# A nanobody against an arthropod palmitoyl-protein hydrolase

The target was an arthropod palmitoyl-protein hydrolase, a type of enzyme that removes fatty acyl groups from proteins. The site lay mostly across loops and neighbouring helices, mixing hydrophobic side chains, acidic groups and exposed backbone.

Target sequence, possibly one domain of the protein: MAPGSNNVVIDAKDGNHTATIIFLHGLGDTGHGWAETFAAIKPSYCKLICPTAPAQPVTLNAGMIMPSWFDLMTLTHNGPEDAEGIAKASQSIIKIIEEEMSKHNIPAERILLGGFSQGGALSLHTGLRYSKPLAGILAFSCWLPLHKDYPDAFVQGNKEVPVLQCHGEADPLVPKMWGNMTADILKGFLKTFEFKVYRGMGHSSCNEELRDAAAFISKSLPPL

Starting nanobody: EVQLVESGGGLVQAGGSLRLSCAASGFTGRILNAYWYRQAPGKEREWVAAILGESVTFYADSVKGRFTISRDNSKNTVYLQMNSLKPEDTAVYYCNVDYLGEDGPRRNYWGQGTQVTVSS

This is the structural model for those sequences.
Amino acid sequence: MAPGSNNVVIDAKDGNHTATIIFLHGLGDTGHGWAETFAAIKPSYCKLICPTAPAQPVTLNAGMIMPSWFDLMTLTHNGPEDAEGIAKASQSIIKIIEEEMSKHNIPAERILLGGFSQGGALSLHTGLRYSKPLAGILAFSCWLPLHKDYPDAFVQGNKEVPVLQCHGEADPLVPKMWGNMTADILKGFLKTFEFKVYRGMGHSSCNEELRDAAAFISKSLPPL
Amino acid sequence: EVQLVESGGGLVQAGGSLRLSCAASGFTGRILNAYWYRQAPGKEREWVAAILGESVTFYADSVKGRFTISRDNSKNTVYLQMNSLKPEDTAVYYCNVDYLGEDGPRRNYWGQGTQVTVSS
């Protein structure tokens, strides 16, 4: 089930659609927030889908209604998490993945899932638990939700999935230490994993990060 | 091409208030996220407050309950309302924004800073 009316889709050039990138925004944003950024770095044969999360109350922000993949109760690594909301959001992303497979003939091995902040967390949750081998997972400035479920929650059919995790050294909202803890867990079971930290970057993005993402995309989704 | 100009700093007595502004010019897009940082002499720059999108706010523990970040999209301006100021709030305050151009990738910009001095 795709999220609301603000979804952004940027087609592959000249109808040459052999791969799909799905990129998930952070709390309070929309699919427009990252679409032009990834349009600038994606290969021409990649379709880009930037879905928009449904508007819902967010506990951390006094119940304010905004686009959010799942509820946020705290900004602590071991604080309570919205397990039901995370699972529901994950199913909506899986439906997008499966529509690309069934309606556009893009195999799971040609679908790359990524996201920023809350969207990065959802990308890890969804991609690590997905039953088929994805092309890769791109995780920007985020954490691993329900981290105590791992490694048991990691699905065998996707055990070779490459993961690039990127984090700002100066991130005040999702501290680098959370990125470190996530990376330590992921290293324990992922075969192909890279964690990159960007000096001077906060809860944001930088050109070096985007160059690394472009290289990861090109390696994970080579031309056919 | 985007320029950020902070204003509203100055000298204030402890317990007083100041309102900082960060005005964006030279753009054809919009502010996505905005941040306030501060740097006291001899210290590293530290984060103070954030506003993500229109209304998602976060604060450092040292300012929570005293400072409020807000934005006015019609003026492309971000604000920091600082109440109950303490001498330890003395610093240069910098705004930092993520910008989304009308037809371009998002970019991050820093302002030049504005001095806040809180006398005891």

Residues are numbered sequentially along each chain, not by an antibody scheme. However reasonable they seem, all structures and binding effects here were computed, not measured. Each round altered the parent sequence, meaning the best design up to that point.

## CDR2, CDR3 and their neighbours

Round 1 changed binder Val56 to Asn, Phe58 to Val and Gly104 to His. Val56 had rested against target Leu27, Asn61 and Met66, and Phe58 against target Leu60, Leu75 and Leu173, while Gly104 grazed target Glu36. The variant scored far below the parent sequence and could not be placed reliably on the target. Lost hydrophobic contact was a plausible cause, though no substitution was isolated.

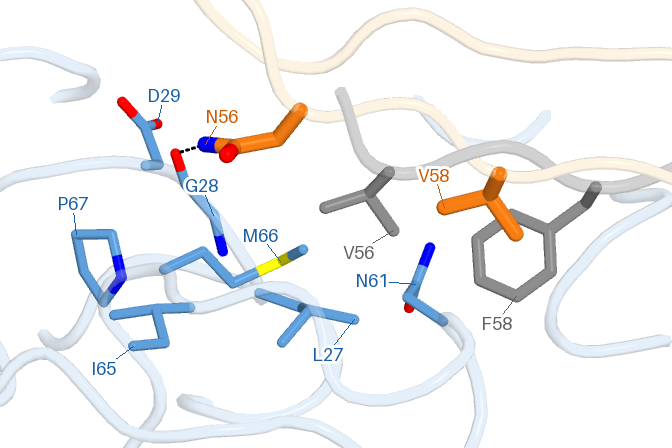
Binder Val56 to Asn and Phe58 to Val are shown near target Leu27, Asn61 and Met66, with old side chains gray, new ones orange and target residues blue. Here and below, any dashes link polar atoms that lie close in one sampled model; a bond that most other predictions lack is treated as absent in the text.

Round 2 combined Leu32 to Met, Thr57 to Trp and Arg106 to Ala. Leu32 had brushed target Asp29 and Gly33, and the Thr57 backbone had hydrogen-bonded to target Asn61. Arg106 had made a salt bridge with target Asp29 and also engaged Gly33, Trp34 and Thr37. Predicted binding was weaker, with no dependable binding geometry. Alanine's lack of reach and charge may have contributed.

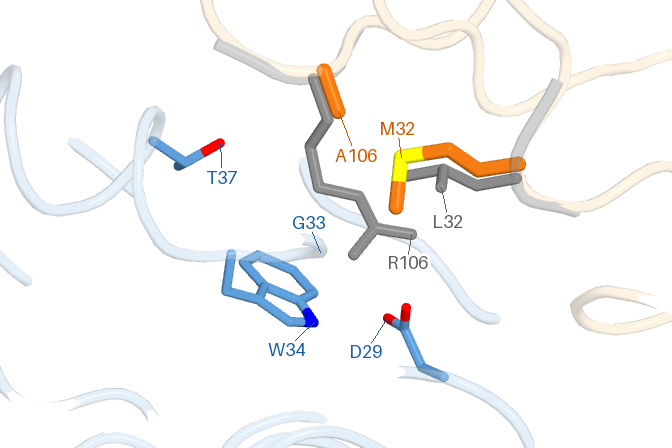
Binder Arg106 to Ala and Leu32 to Met are overlaid on the earlier pose beside target Asp29, Gly33, Trp34 and Thr37.

Round 3 tried Tyr35 to Glu and Pro105 to Val. The tyrosine had hydrogen-bonded to the backbone of target His203, and the proline had leaned on target Thr37. The pair was predicted to be strongly deleterious, and its placement was uncertain. Charged glutamate cannot donate a hydrogen bond as tyrosine can, which offered one possible explanation.

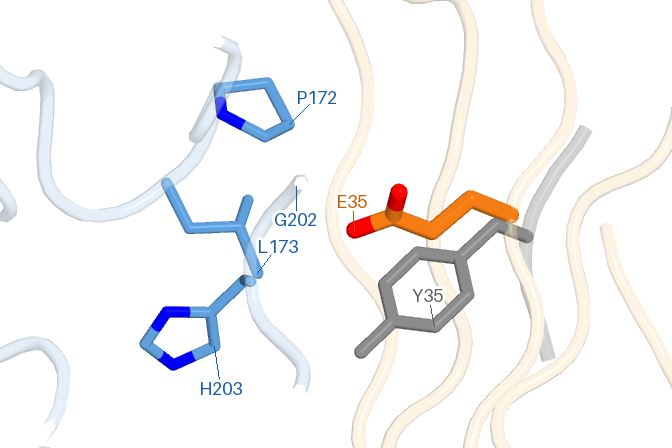
Binder Tyr35 to Glu is shown with target Pro172, Leu173 and His203.

In round 4, the substitutions were Phe58 to Leu, Leu100 to Lys and Pro105 to Leu. Phe58 had sat among the target leucines, Leu100 had skimmed target His32 and Gly33, and Pro105 had met target Thr37. This design scored below the parent sequence. Without a trustworthy model of the complex, the loss could not be traced to any contact.

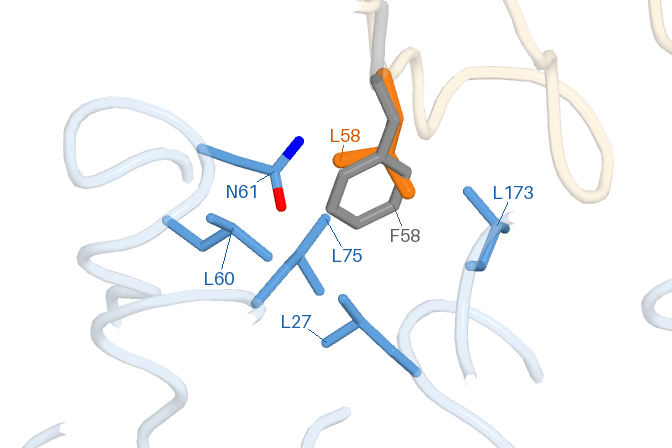
Binder Phe58 to Leu is shown among target Leu60, Leu75 and Leu173.

Round 5 made Phe58 to Met, Gly104 to Ser and Pro105 to Thr, at positions that had touched the target's leucines, Glu36 and Thr37, respectively. Predicted binding weakened, and no clear binding mode emerged. Every variant lacking the ring at binder position 58 had lost ground, suggesting that its broad surface mattered, although each carried other changes.

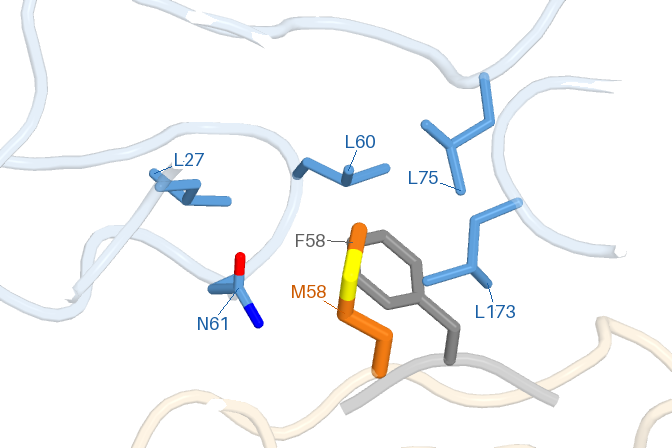
Binder Phe58 to Met is shown with target Leu27, Leu60, Leu75 and Leu173.

Round 6 tested Pro105 to Leu alone, replacing the CDR3 residue that lay against target Thr37. It scored above the starting design and became the parent sequence. Leucine lightly touched target Ala40, Ile41, Asn207 and Leu210. Elsewhere, binder Arg30 gained a salt bridge with target Glu36, binder Leu100 and Asp98 settled against target Glu36 and Ser204, respectively, and binder Arg106 lost its backbone hydrogen bond to target Thr37. Removing proline's backbone constraint may have let the loop reseat. The loss in round 4 therefore probably involved the accompanying substitutions.

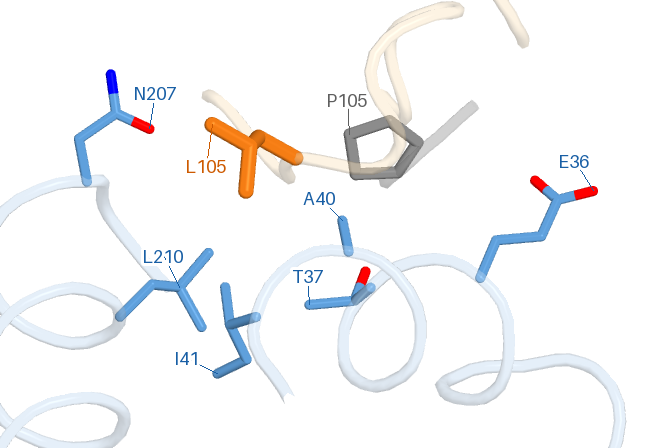
Binder Pro105 to Leu is shown near target Thr37, Ala40, Ile41, Asn207 and Leu210.

## Around target Asp29, Leu173 and His203

Round 7 changed Leu32 to Arg in CDR1, where leucine had only grazed target Gly33. The substitution was predicted to be neutral and was not kept. Arginine formed a salt bridge with target Asp29, binder Tyr35 gained contact with target Pro172 and Leu173, and binder Tyr37 hydrogen-bonded to the backbone of target Ala170. Losses may have offset these gains: binder Leu100 loosened from target Glu36, and binder Arg106 from target Thr37 and Ser205.

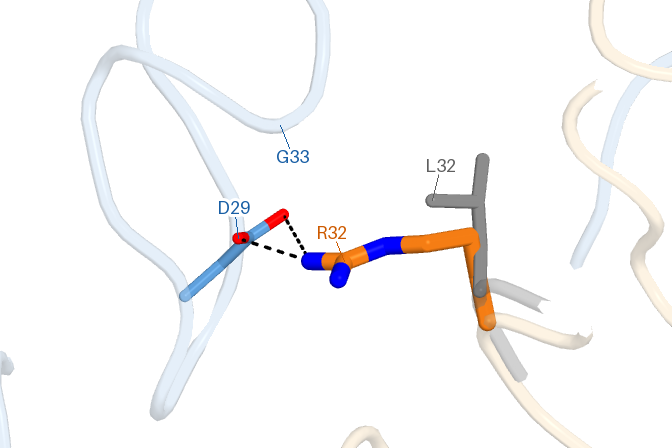
Binder Leu32 to Arg is shown beside target Asp29 and Gly33.

Round 8 brought Tyr35 to Arg, Phe58 to Tyr and Asn108 to Lys. The old residues had, in turn, bonded to the backbone of target His203, covered the target leucines and brushed target Ser204 and Ser205. Predicted binding was weaker, and the nanobody sat differently. Its Arg35 hydrogen-bonded to the backbone of target Gly28, its Tyr58 lay against target Ala55, Ile65 and Pro67, and its Lys108 had no lasting partner. Together, the more polar side chains seemed to suit the original arrangement poorly.

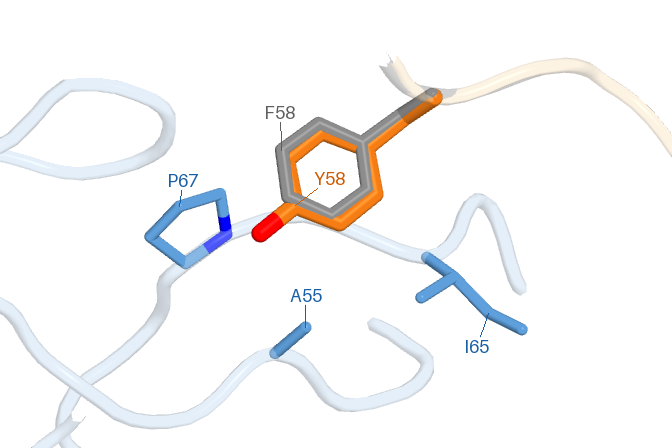
Binder Phe58 to Tyr is shown near target Ala55, Ile65 and Pro67, with the old binder overlaid on the new pose.

Round 9 introduced Ala50 to Ser, Leu52 to Ser and Arg106 to Tyr. The first two had pressed against target Leu173, while Arg106 had bonded to the backbone of target Gly33 and lain along Trp34, Thr37 and Ser205. The set scored far below the parent sequence, with no convincing placement. Hydroxyl groups facing a hydrophobic leucine, the loss of arginine, or both could have been responsible.

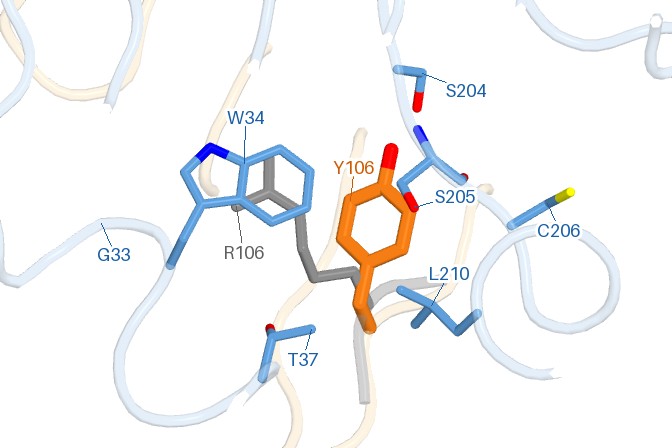
Binder Arg106 to Tyr is overlaid on the earlier pose near target Gly33, Trp34, Thr37 and Ser205.

## The target's stretch from Gly28 to Thr37

Round 10 isolated Leu100 to Lys in CDR3, where leucine had rested on target Glu36. It was predicted to be deleterious. Lysine kept that contact, formed a salt bridge with Glu36 and hydrogen-bonded to the backbone of target His32, but binder Arg30 lost its own bridge to Glu36. The new charge seemed to displace an existing one, leaving little to gain.

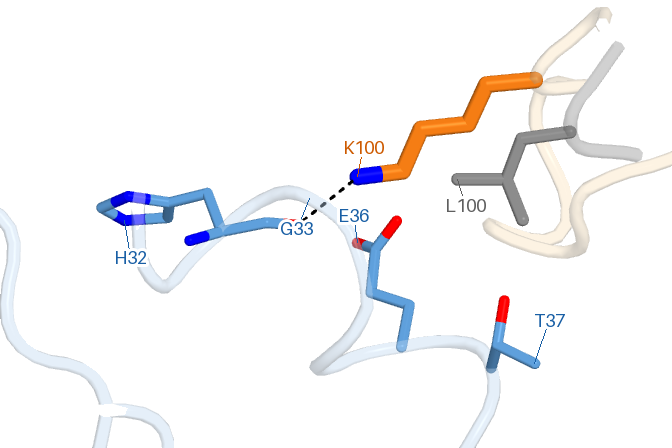
Binder Leu100 to Lys is shown with target His32, Gly33, Glu36 and Thr37.

Round 11 joined Leu32 to Arg with Glu54 to Asn and Arg107 to Gly. Leu32 had skimmed target Gly33, Glu54 had lacked a steady partner, and Arg107 had just reached target Asn207. Predicted binding was stronger, and all three were carried forward.

Binder Arg32 paired with target Asp29, Asn54 remained unengaged, and Gly107 brushed target Ser204 through Cys206. Binder Tyr35 gained contact with target Leu173, and binder Tyr37 with target Ala170 and Pro172, while binder Val56, Leu100 and Gly104 gave up contacts. Since Arg32 alone had been neutral, at least one companion apparently mattered, perhaps by removing negative charge near an acidic site or by freeing CDR3.

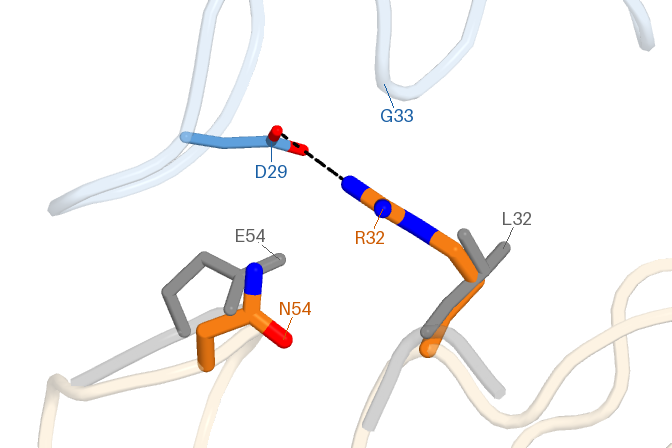
Binder Leu32 to Arg and Glu54 to Asn are shown near target Asp29 and Gly33.

Round 12 paired Ser55 to His with Leu100 to Tyr. Serine had lightly touched target Met64, and leucine target Glu36 and Thr37. The variant scored far below the parent sequence. Histidine still only grazed Met64, while tyrosine lay on target Gly33 and hydrogen-bonded to its backbone. Despite some gains elsewhere, binder Arg30, Tyr35 and Tyr37 lost their respective links to target Glu36, Leu173 and Ala170. The bulky tyrosine may have shifted the interface, though its effect was not separated from histidine's.

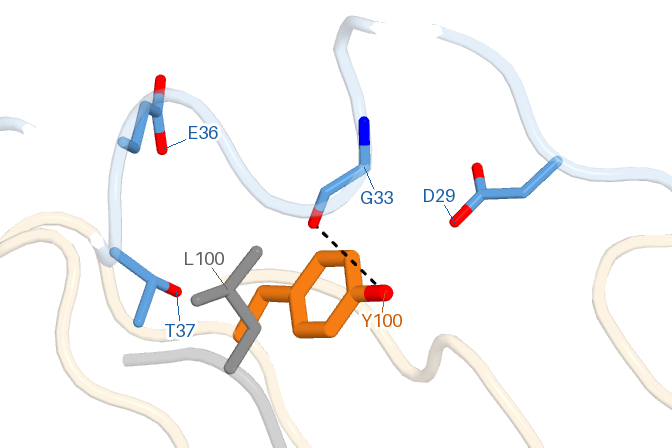
Binder Leu100 to Tyr is shown beside target Asp29, Gly33, Glu36 and Thr37.

Round 13 changed Asn33 to Ser in CDR1 and Gly53 to Pro in CDR2. Asparagine had brushed target His203, and glycine had made no consistent contact. The pair was predicted to be beneficial and entered the parent sequence. Proline rested against target Asp29, while serine had no stable partner. Proline may also have stiffened CDR2 in a useful shape, but neither substitution could be credited alone.

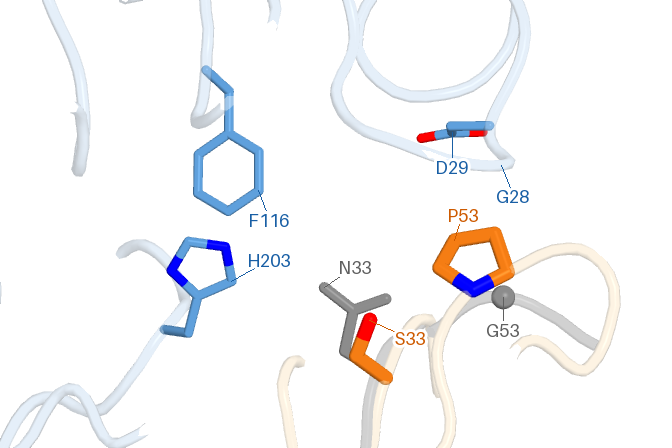
Binder Gly53 to Pro and Asn33 to Ser are shown with target Gly28, Asp29, Phe116 and His203.

Round 14 tried Ser55 to Asn with Leu100 to Lys. Serine had no regular contact by then, and leucine skimmed target Gly33, Glu36 and Thr37. Predicted binding was essentially unchanged, so the parent sequence stood. Asparagine found no partner. Lysine bonded to the backbone of target Gly33 and again took Glu36 from binder Arg30, apparently trading one salt bridge for another. The contacts did not explain why this trade had cost more in round 10.

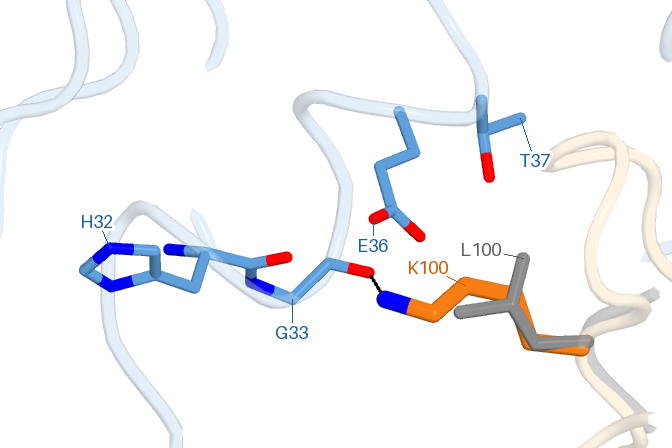
Binder Leu100 to Lys is shown near target His32, Gly33, Glu36 and Thr37.

Round 15 made Arg32 to Asn, replacing the salt-bridge partner of target Asp29. It scored below the parent sequence. The shorter, neutral asparagine held no steady contact, suggesting that arginine's reach and charge were useful in this background, even though arginine had only matched leucine in round 7.

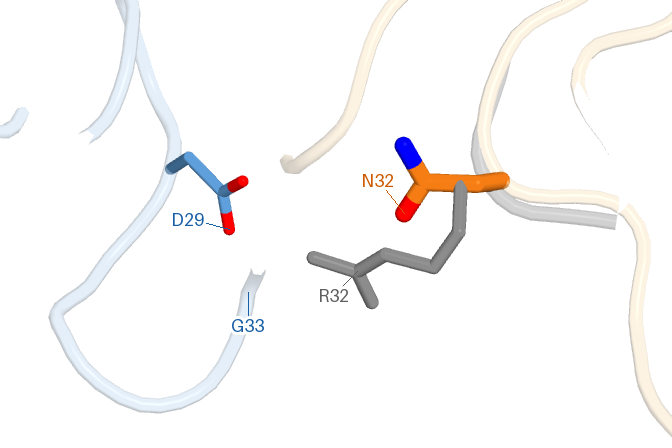
Binder Arg32 to Asn is shown beside target Asp29 and Gly33.

## The whole interface

The best design came from round 13 and carried Leu32 to Arg, Asn33 to Ser, Gly53 to Pro, Glu54 to Asn, Pro105 to Leu and Arg107 to Gly. It scored far above the start, and its interface was predicted with confidence.

Final sequence: EVQLVESGGGLVQAGGSLRLSCAASGFTGRIRSAYWYRQAPGKEREWVAAILPNSVTFYADSVKGRFTISRDNSKNTVYLQMNSLKPEDTAVYYCNVDYLGEDGLRGNYWGQGTQVTVSS

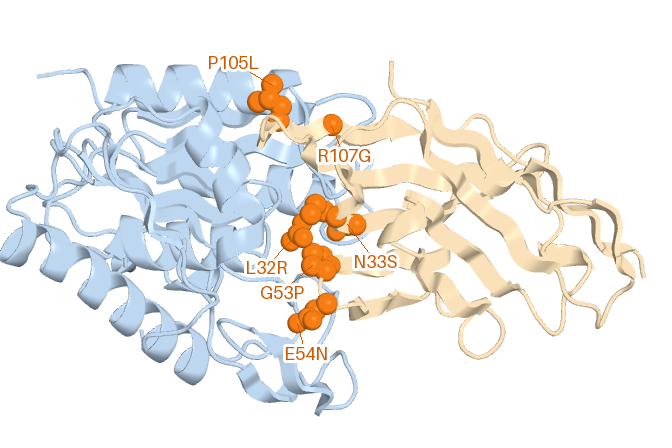
The final complex is shown with the target pale blue, the binder pale orange and side chains that differ from the start as orange spheres.

The predictions favored one positive partner for each of the site's acidic residues: binder Arg30 for target Glu36 and binder Arg32 for target Asp29. They also favored hydrophobic cover for target Pro172 and Leu173, supplied by binder Tyr35, Tyr37, Trp47, Ala50 and Leu52. Nearby, binder Val56 met target Met66, and the ring of binder Phe58 met target Leu27, Leu60 and Asn61.

In CDR3, they favored leucine over proline at position 105 and keeping the long Arg106 against target Gly33, Trp34 and Thr37. Binder Asp98, Asn108 and framework Trp110 hydrogen-bonded along the target loop from Gly200 to Ser205, though none was tested alone.

The changes to avoid, judged mostly from combined substitutions, were polar residues on the hydrophobic face of CDR2, charge at binder position 35, and replacement of Phe58 or Arg106. At binder position 100, the predictions favored keeping leucine, since every modelled complex with lysine or tyrosine there that could be interpreted had lost the Arg30 salt bridge.